# Substitutions in a nanobody against a phage envelope protein

The target was a phage envelope protein from Bacteroidota, possibly a single domain of it.

Target sequence: MFTIDQIKAAHEKVKSGADFPNYIQDLINLGVKGYDTIVSDGSVSYLGDNGFAASTEKKYDTLAVAAVANKERFIEFLVMHQDGQTDYYTFCQHAAQCGIAKWRVDIIEMSCTYYDTAENPILIEKIPA

Starting nanobody (VHH), numbered sequentially like the target: QVQLVESGGGVVQPGRSLRLSCAASGFTFRNSAMGWYRQAPGKQRELVARISSSGSSINYADSVKGRFTISRDNSKNTMYLQMNSLKPEDTAVYYCAAIANLPWFGQLPYWGQGTQVTVSS

Structure prediction before any mutation:
Amino acid sequence: MFTIDQIKAAHEKVKSGADFPNYIQDLINLGVKGYDTIVSDGSVSYLGDNGFAASTEKKYDTLAVAAVANKERFIEFLVMHQDGQTDYYTFCQHAAQCGIAKWRVDIIEMSCTYYDTAENPILIEKIPA
Amino acid sequence: QVQLVESGGGVVQPGRSLRLSCAASGFTFRNSAMGWYRQAPGKQRELVARISSSGSSINYADSVKGRFTISRDNSKNTMYLQMNSLKPEDTAVYYCAAIANLPWFGQLPYWGQGTQVTVSS
């Protein structure tokens, strides 16, 4: 069973995009199957076998997540963030405004799925291997 | 694979100018934010300037504002740093970086090999 400190240690070893595959392998070796980022408070829940989970602390005061998702608007904000135009907290505020409640990384599928408040998938991105 | 190759460094007198170039390959340059960083001997690497993929958003370190200008030409997959009014404290190795902000991880820079800039009287 893994701990948040072990995951933080793996994350801290990444200094360049060239290190990213090693990070993924470290997570696999720890038994991590995926992780959910919770938009309302910024916490991350790392998921393992048999329902095991370990979660980080909340990163910010609760954001209200819109009840109805707006996919097109969310994609606009996502592209802005990926391009460096917004910091992480601003991106989370934008995601909440667009009705995105969480996103889930699946390490086996190498995908990131963004969900609304009712667990409907709104957008799926492929994570580069 | 991502490749970033800096050029244009050299030795110049204070008050002169240099123009750095960064040739990029191995990724879709027009979709990537880019930056210049520098590292002086015995110091940590620091951000000098950052430019969004379209060039519409630019950020400079306070120490270079008004003297340095970052730009990019997406048709040539090249980023530039125009360095005017150079000072001895600008002496450093300058690195090109391709920058990605990823919701599933955070910021992931890819680095060039660096080009030396020396400003001395």

The structures and effects described here are computed predictions, and none was checked by experiment.

## 1. Tyr110 to Val

Replacing the nanobody's Tyr110 with Val lowered computed binding. This CDR3 tyrosine had rested against target Gly17. The valine could not be placed reliably in the model, so its contacts offered no explanation. The starting design remained the reference, the best design so far and the basis for the next mutant.

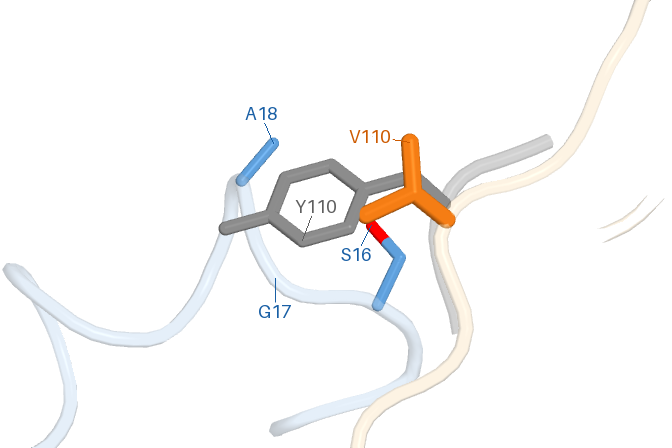
Tyr110 to Val near target Ser16, Gly17 and Ala18, with the old side chain gray, the new one orange and target residues blue. Dashes in these pictures mark polar contacts in a single prediction; a bond that most other predictions lack is treated as absent in the text.

## 2. Trp104 to Tyr

Changing CDR3 Trp104 to Tyr left computed binding about the same. Tyrosine kept the packing against target Phe20, Val105, Cys112 and Ile127, and its backbone still hydrogen-bonded to target Tyr35. Contact with target Glu125 disappeared, while nanobody Leu108 reached target Ser16. A smaller aromatic ring apparently sufficed for this mostly hydrophobic patch, but the reference kept Trp104.

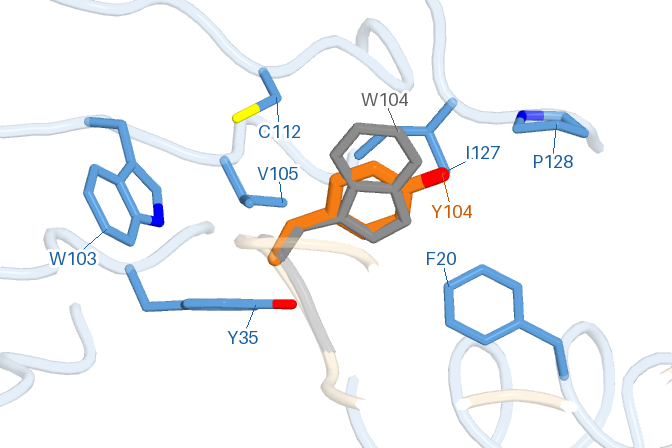
Trp104 to Tyr among target Phe20, Tyr35, Val105, Cys112 and Ile127.

## 3. Leu108 to Phe

Computed binding held steady when CDR3 Leu108 became Phe. Leucine had packed against target Gly17 and Phe20; phenylalanine instead met target His11, Val14 and Ser16 and formed a backbone-to-backbone hydrogen bond with Gly17.

Nanobody Tyr110 and Trp111 gained contacts with target Ala18 and Ser16, respectively, while nanobody Trp104 and Phe105 lost packing against target Val105 and His11. Gains and losses seemed to cancel, and Leu108 stayed.

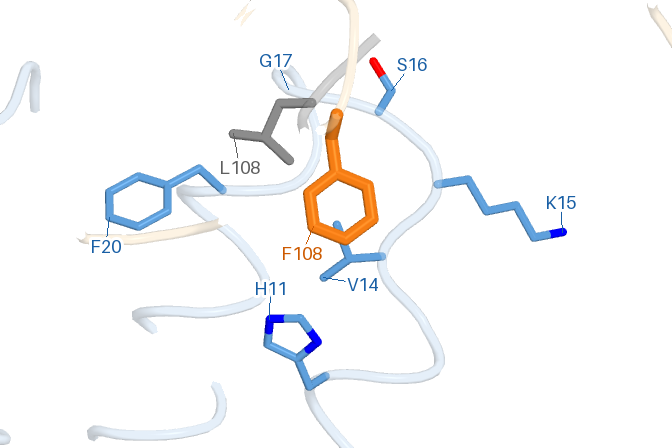
Leu108 to Phe beside target His11, Val14, Ser16, Gly17 and Phe20.

## 4. Ala33 to Pro and Ala100 to Tyr

Together, Ala33 to Pro in CDR1 and Ala100 to Tyr in CDR3 raised computed binding. Proline settled against target Asp83, which alanine had only grazed, whereas position 100 stayed in marginal contact with target Gln82. Nanobody Asn101 moved its hydrogen bond from the backbone of target His81 to that of Gln82.

Closer packing by the rigid proline ring may have helped, but neither substitution was tried alone. Both entered the reference.

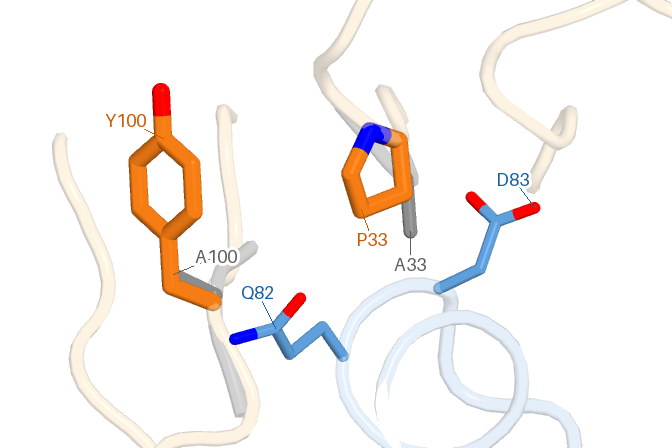
Ala33 to Pro and Ala100 to Tyr with target Gln82 and Asp83.

## 5. Tyr110 to Met

With CDR3 Tyr110 changed to Met, computed binding went down. Methionine still lay against target Gly17, but hydrogen bonds were lost from nanobody Asn101 to the target Gln82 backbone and from the nanobody Pro109 backbone to target Ser16. Glycine leaves the main chain exposed, and a flat ring may cover it better than either methionine or valine. Tyr110 was retained.

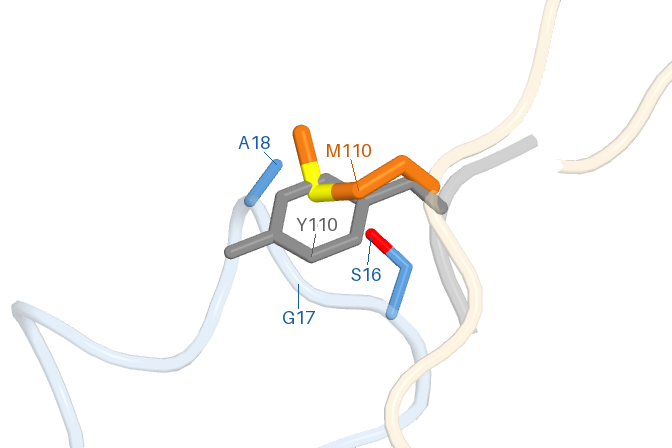
Tyr110 to Met near target Ser16, Gly17 and Ala18.

## 6. Ser57 to Tyr

The CDR2 substitution Ser57 to Tyr sent computed binding up sharply. Serine had made no consistent contact, while tyrosine packed against target Gln85, suggesting that the longer side chain bridged a gap.

Elsewhere, nanobody Pro103 met target Tyr114, and framework Trp111 hydrogen-bonded to the backbone of target Lys15. Nanobody Asn101 switched back to the target His81 backbone, and nanobody Pro109 lost its backbone bond to target Ser16. This mutant became the reference.

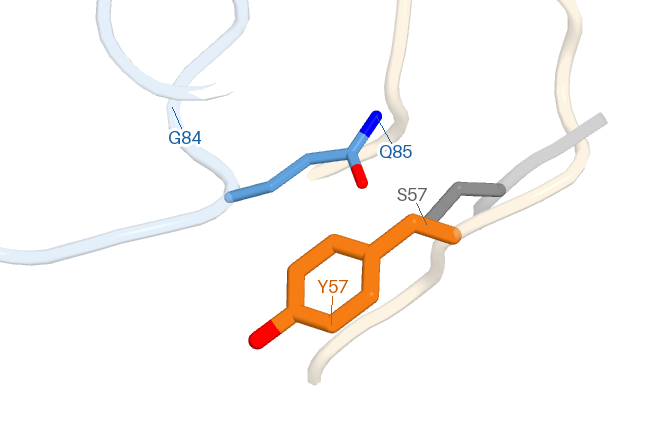
Ser57 to Tyr beside target Gly84 and Gln85.

## 7. Ser52 to Val

Computed binding fell when CDR2 Ser52 was replaced by Val. Valine pressed against target Asp83 and Gln85, which serine had just brushed. Nanobody Arg50 gained hydrogen bonds to the target backbone at Asp83 and Gly84, and nanobody Pro109 touched target Ser16, but framework Trp111 lost its bond to target Lys15.

Extra contacts need not be favorable: a branched, nonpolar group may have shielded these polar residues from water at a cost. Ser52 stayed.

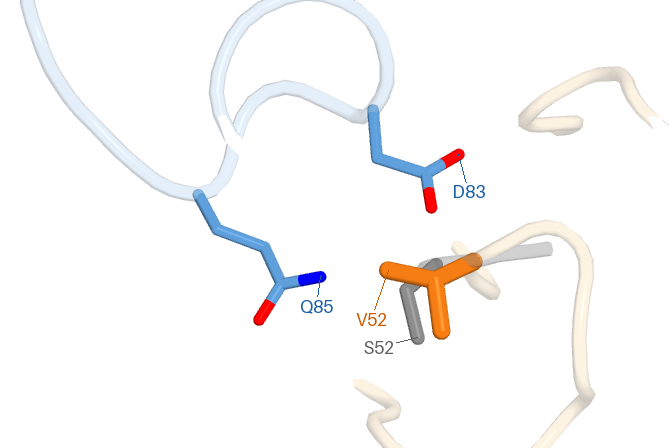
Ser52 to Val with target Asp83 and Gln85.

## 8. Pro109 to Phe

Changing CDR3 Pro109 to Phe increased computed binding. The main-chain hydrogen bond with target Gly17 persisted, and the phenylalanine backbone also bonded to target Ser16. Nanobody Asn101 shifted its bond from the target His81 backbone to Gln82, and nanobody Pro103 lost contact with target Tyr114.

The phenyl ring had no clear packing partner, so the benefit may have come through the shape of the nanobody loop. Phe109 was carried forward.

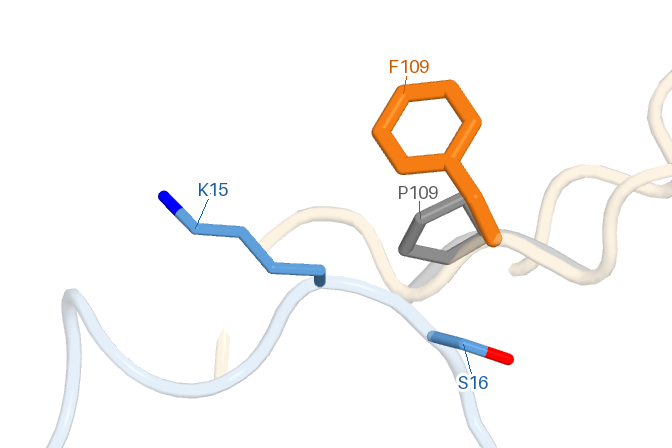
Pro109 to Phe near target Lys15 and Ser16.

## 9. Ser53 to Arg

The CDR2 mutant Ser53 to Arg showed lower computed binding. Serine had hydrogen-bonded to target Asp83 through both side chain and backbone. Arginine kept the backbone bond, packed and formed a salt bridge with Asp83, and hydrogen-bonded to target Gln82. Nanobody Arg50 also bonded to the target Gly84 backbone, and nanobody Ser52 packed against Asp83.

These contacts did not explain the decline, although immobilizing and desolvating arginine can cost more than a salt bridge returns. The reference kept Ser53.

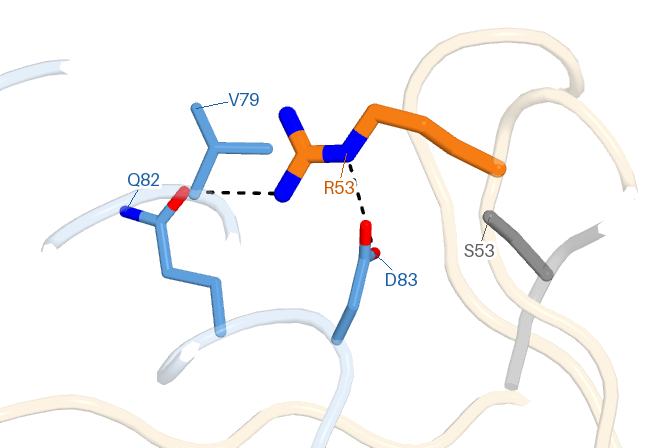
Ser53 to Arg beside target Val79, Gln82 and Asp83.

## 10. Asn101 to Thr

Computed binding dropped steeply with Asn101 to Thr in CDR3. Threonine still packed against target His81 and Gln82 but lacked asparagine's hydrogen bond to the Gln82 backbone. The bonds from nanobody Phe109 to target Ser16 and from nanobody Trp111 to target Lys15 also vanished. The amide probably reached a backbone partner that the shorter hydroxyl-bearing side chain could not, and Asn101 remained.

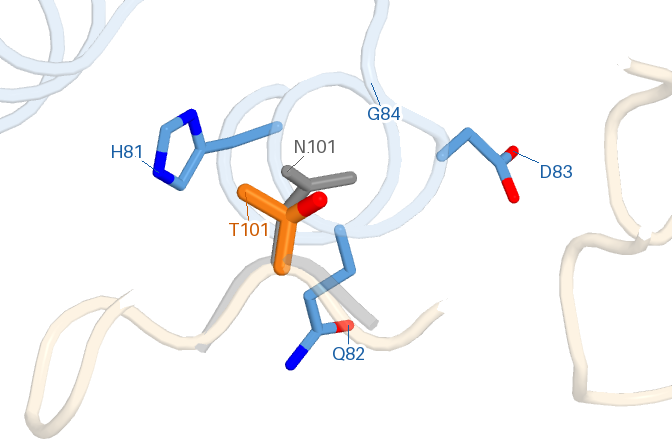
Asn101 to Thr with target His81, Gln82, Asp83 and Gly84.

## 11. Pro103 to Ala

Substituting Ala for CDR3 Pro103 made little difference to computed binding. Alanine gave up target Leu78 and His81, kept target Phe91 and Trp103, and picked up target Tyr114. Its backbone still hydrogen-bonded to the target's Trp103. This aromatic patch seemed to accept either compact, nonpolar residue, and the reference was unchanged.

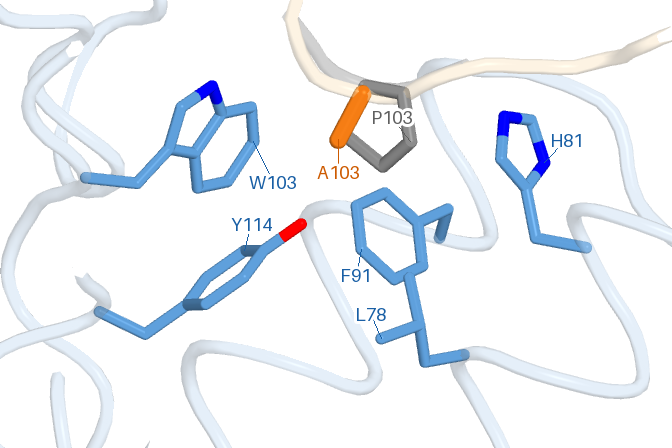
Nanobody Pro103 to Ala among target Leu78, His81, Phe91, Trp103 and Tyr114.

## 12. Tyr57 to Ser and Phe109 to Arg

Combining Tyr57 to Ser in CDR2 with Phe109 to Arg in CDR3 greatly reduced computed binding. Serine scarcely reached target Gln85, and arginine kept the backbone bond with target Gly17 but lost the one to Ser16. Hydrogen bonds from nanobody Pro103 to target Trp103 and from nanobody Trp111 to target Lys15 went too. This mutant alone could not apportion the loss, and neither substitution was kept.

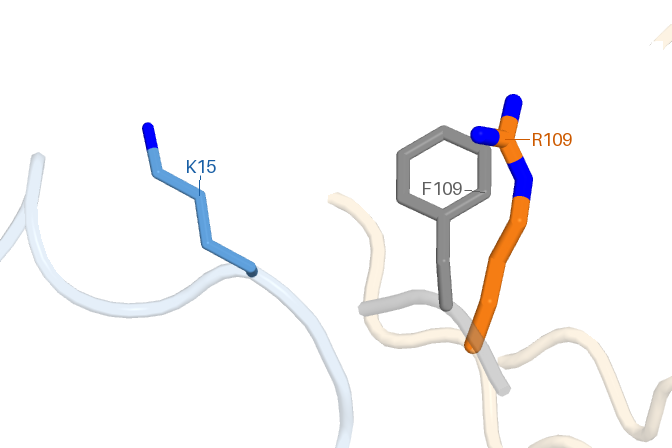
Phe109 to Arg near target Lys15.

## 13. Phe109 to Ile

Computed binding went far down when CDR3 Phe109 became Ile. As with arginine, the backbone bond with target Gly17 survived and the one to target Ser16 did not, though nanobody Trp111 now leaned on Ser16. Isoleucine branches close to the main chain and may have disfavored the loop shape that phenylalanine allowed. The modest contact changes only partly explained so large a drop. Phe109 stayed.

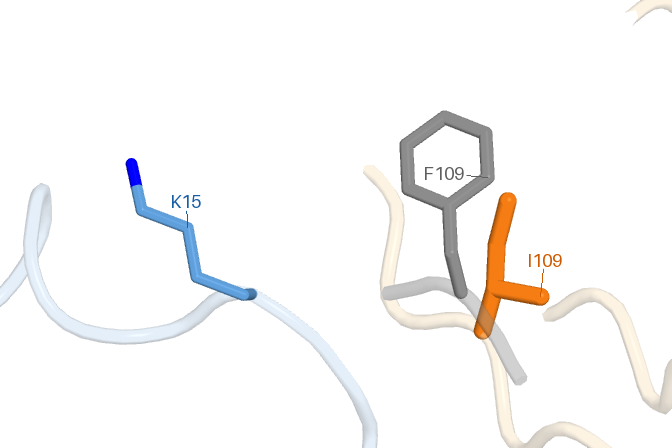
Phe109 to Ile near target Lys15.

## 14. Leu108 to Phe

Tried again on the current reference, CDR3 Leu108 to Phe decreased computed binding. Phenylalanine touched target Gly17 but lost Phe20, and nanobody Phe109 lost its backbone bond to target Ser16. The compensating contacts of the third mutant did not appear, which may explain why a once neutral substitution was now costly. Leu108 was retained.

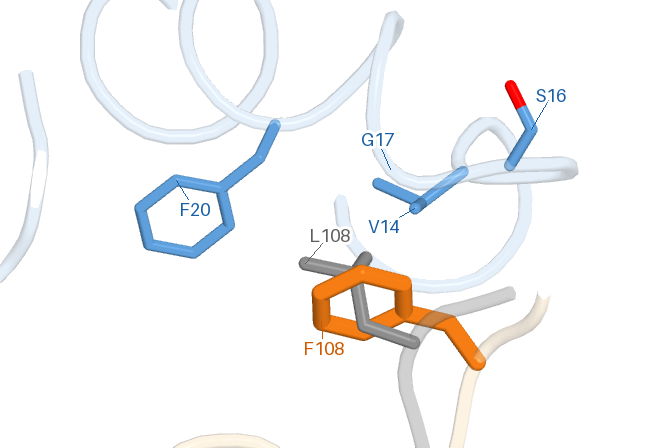
Leu108 to Phe beside target Val14, Ser16, Gly17 and Phe20.

## 15. Asn101 to Leu and Leu108 to Ile

The CDR3 pair Asn101 to Leu and Leu108 to Ile brought computed binding down sharply. Leu101 touched target Gln82 but lost His81, and its side chain could not hydrogen-bond. Ile108 kept target Phe20 but lost Gly17. The result fitted the need for an amide suggested by the threonine mutant, although the isoleucine may also have contributed. Both substitutions were discarded.

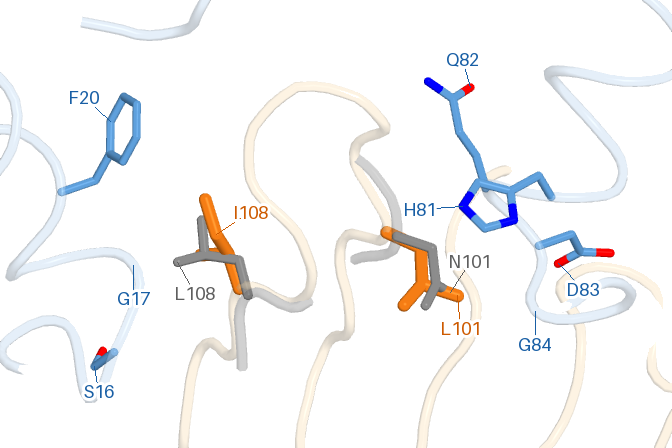
Asn101 to Leu and Leu108 to Ile with target Gly17, Phe20, His81 and Gln82.

## 16. Tyr57 to Ser

On its own, reverting CDR2 Tyr57 to Ser lowered computed binding. Packing against target Gln85 dwindled to a glancing contact with no other change, supporting a direct role for the ring. The decline was smaller than in the twelfth mutant, implying that Arg109 had added to that loss. The reference kept Tyr57.

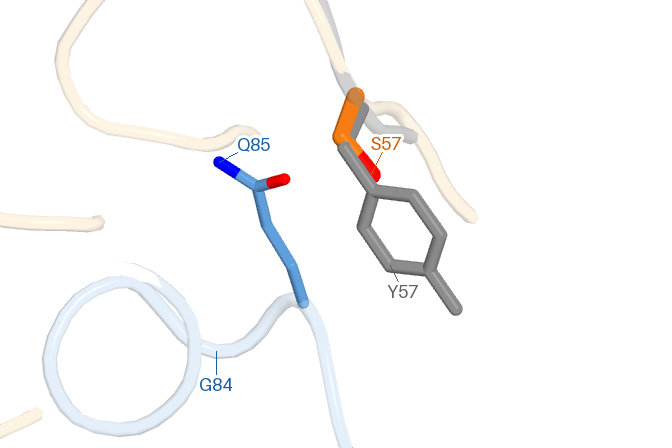
Tyr57 to Ser beside target Gly84 and Gln85.

## 17. Phe105 to Ile

Computed binding declined with Phe105 to Ile in CDR3. Phenylalanine had packed against target His11, Val14, Phe20 and Tyr23, with its backbone hydrogen-bonded to His11. Isoleucine retained only Phe20 and Tyr23, and nanobody Phe109 lost its bond to target Ser16. The smaller, branched side chain apparently could not span the patch, so Phe105 stayed.

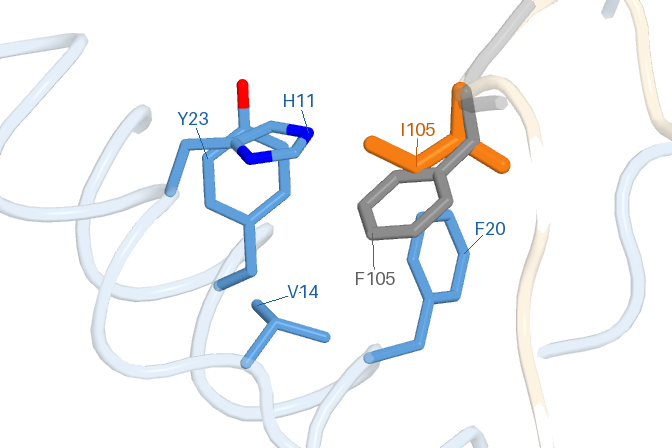
Phe105 to Ile among target His11, Val14, Phe20 and Tyr23.

## The final design and what the predictions favor

The eighth mutant ranked best overall, carrying Ala33 to Pro, Ser57 to Tyr, Ala100 to Tyr and Pro109 to Phe. Its computed binding was far above that of the start, and its interface was predicted with confidence.

Final sequence: QVQLVESGGGVVQPGRSLRLSCAASGFTFRNSPMGWYRQAPGKQRELVARISSSGSYINYADSVKGRFTISRDNSKNTMYLQMNSLKPEDTAVYYCAAIYNLPWFGQLFYWGQGTQVTVSS

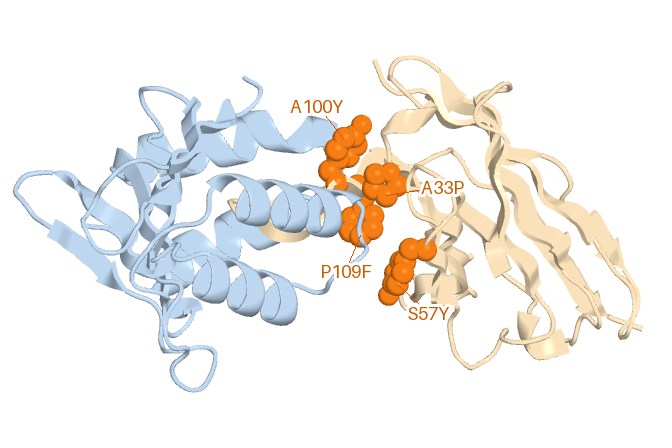
The final complex, with the target pale blue, the nanobody pale orange and side chains that differ from the start as orange spheres.

Against this target, the predictions favor a largely hydrophobic CDR3. They call for a compact Pro or Ala at 103 against target Phe91 and Trp103, an aromatic Trp or Tyr at 104, and Phe105 and Leu108 around target Phe20. Along the target loop from Lys15 to Gly17, they prefer aromatic residues at nanobody positions 109 and 110, with the backbone hydrogen bonds of 109 preserved.

The target stretch from His81 to Gln85 is best matched by nanobody Asn101 bonding to its backbone, small polar serines at 52 and 53 beside Asp83, and Tyr57 reaching Gln85. Nanobody Pro33 and Tyr100 are supported only as a pair.

The predictions argue against removing the amide at 101, giving up the aromatic rings at 57, 105, 109 or 110, enlarging Leu108 to Phe in the final design, or placing Val at 52 or Arg at 53, even though these last two added contacts.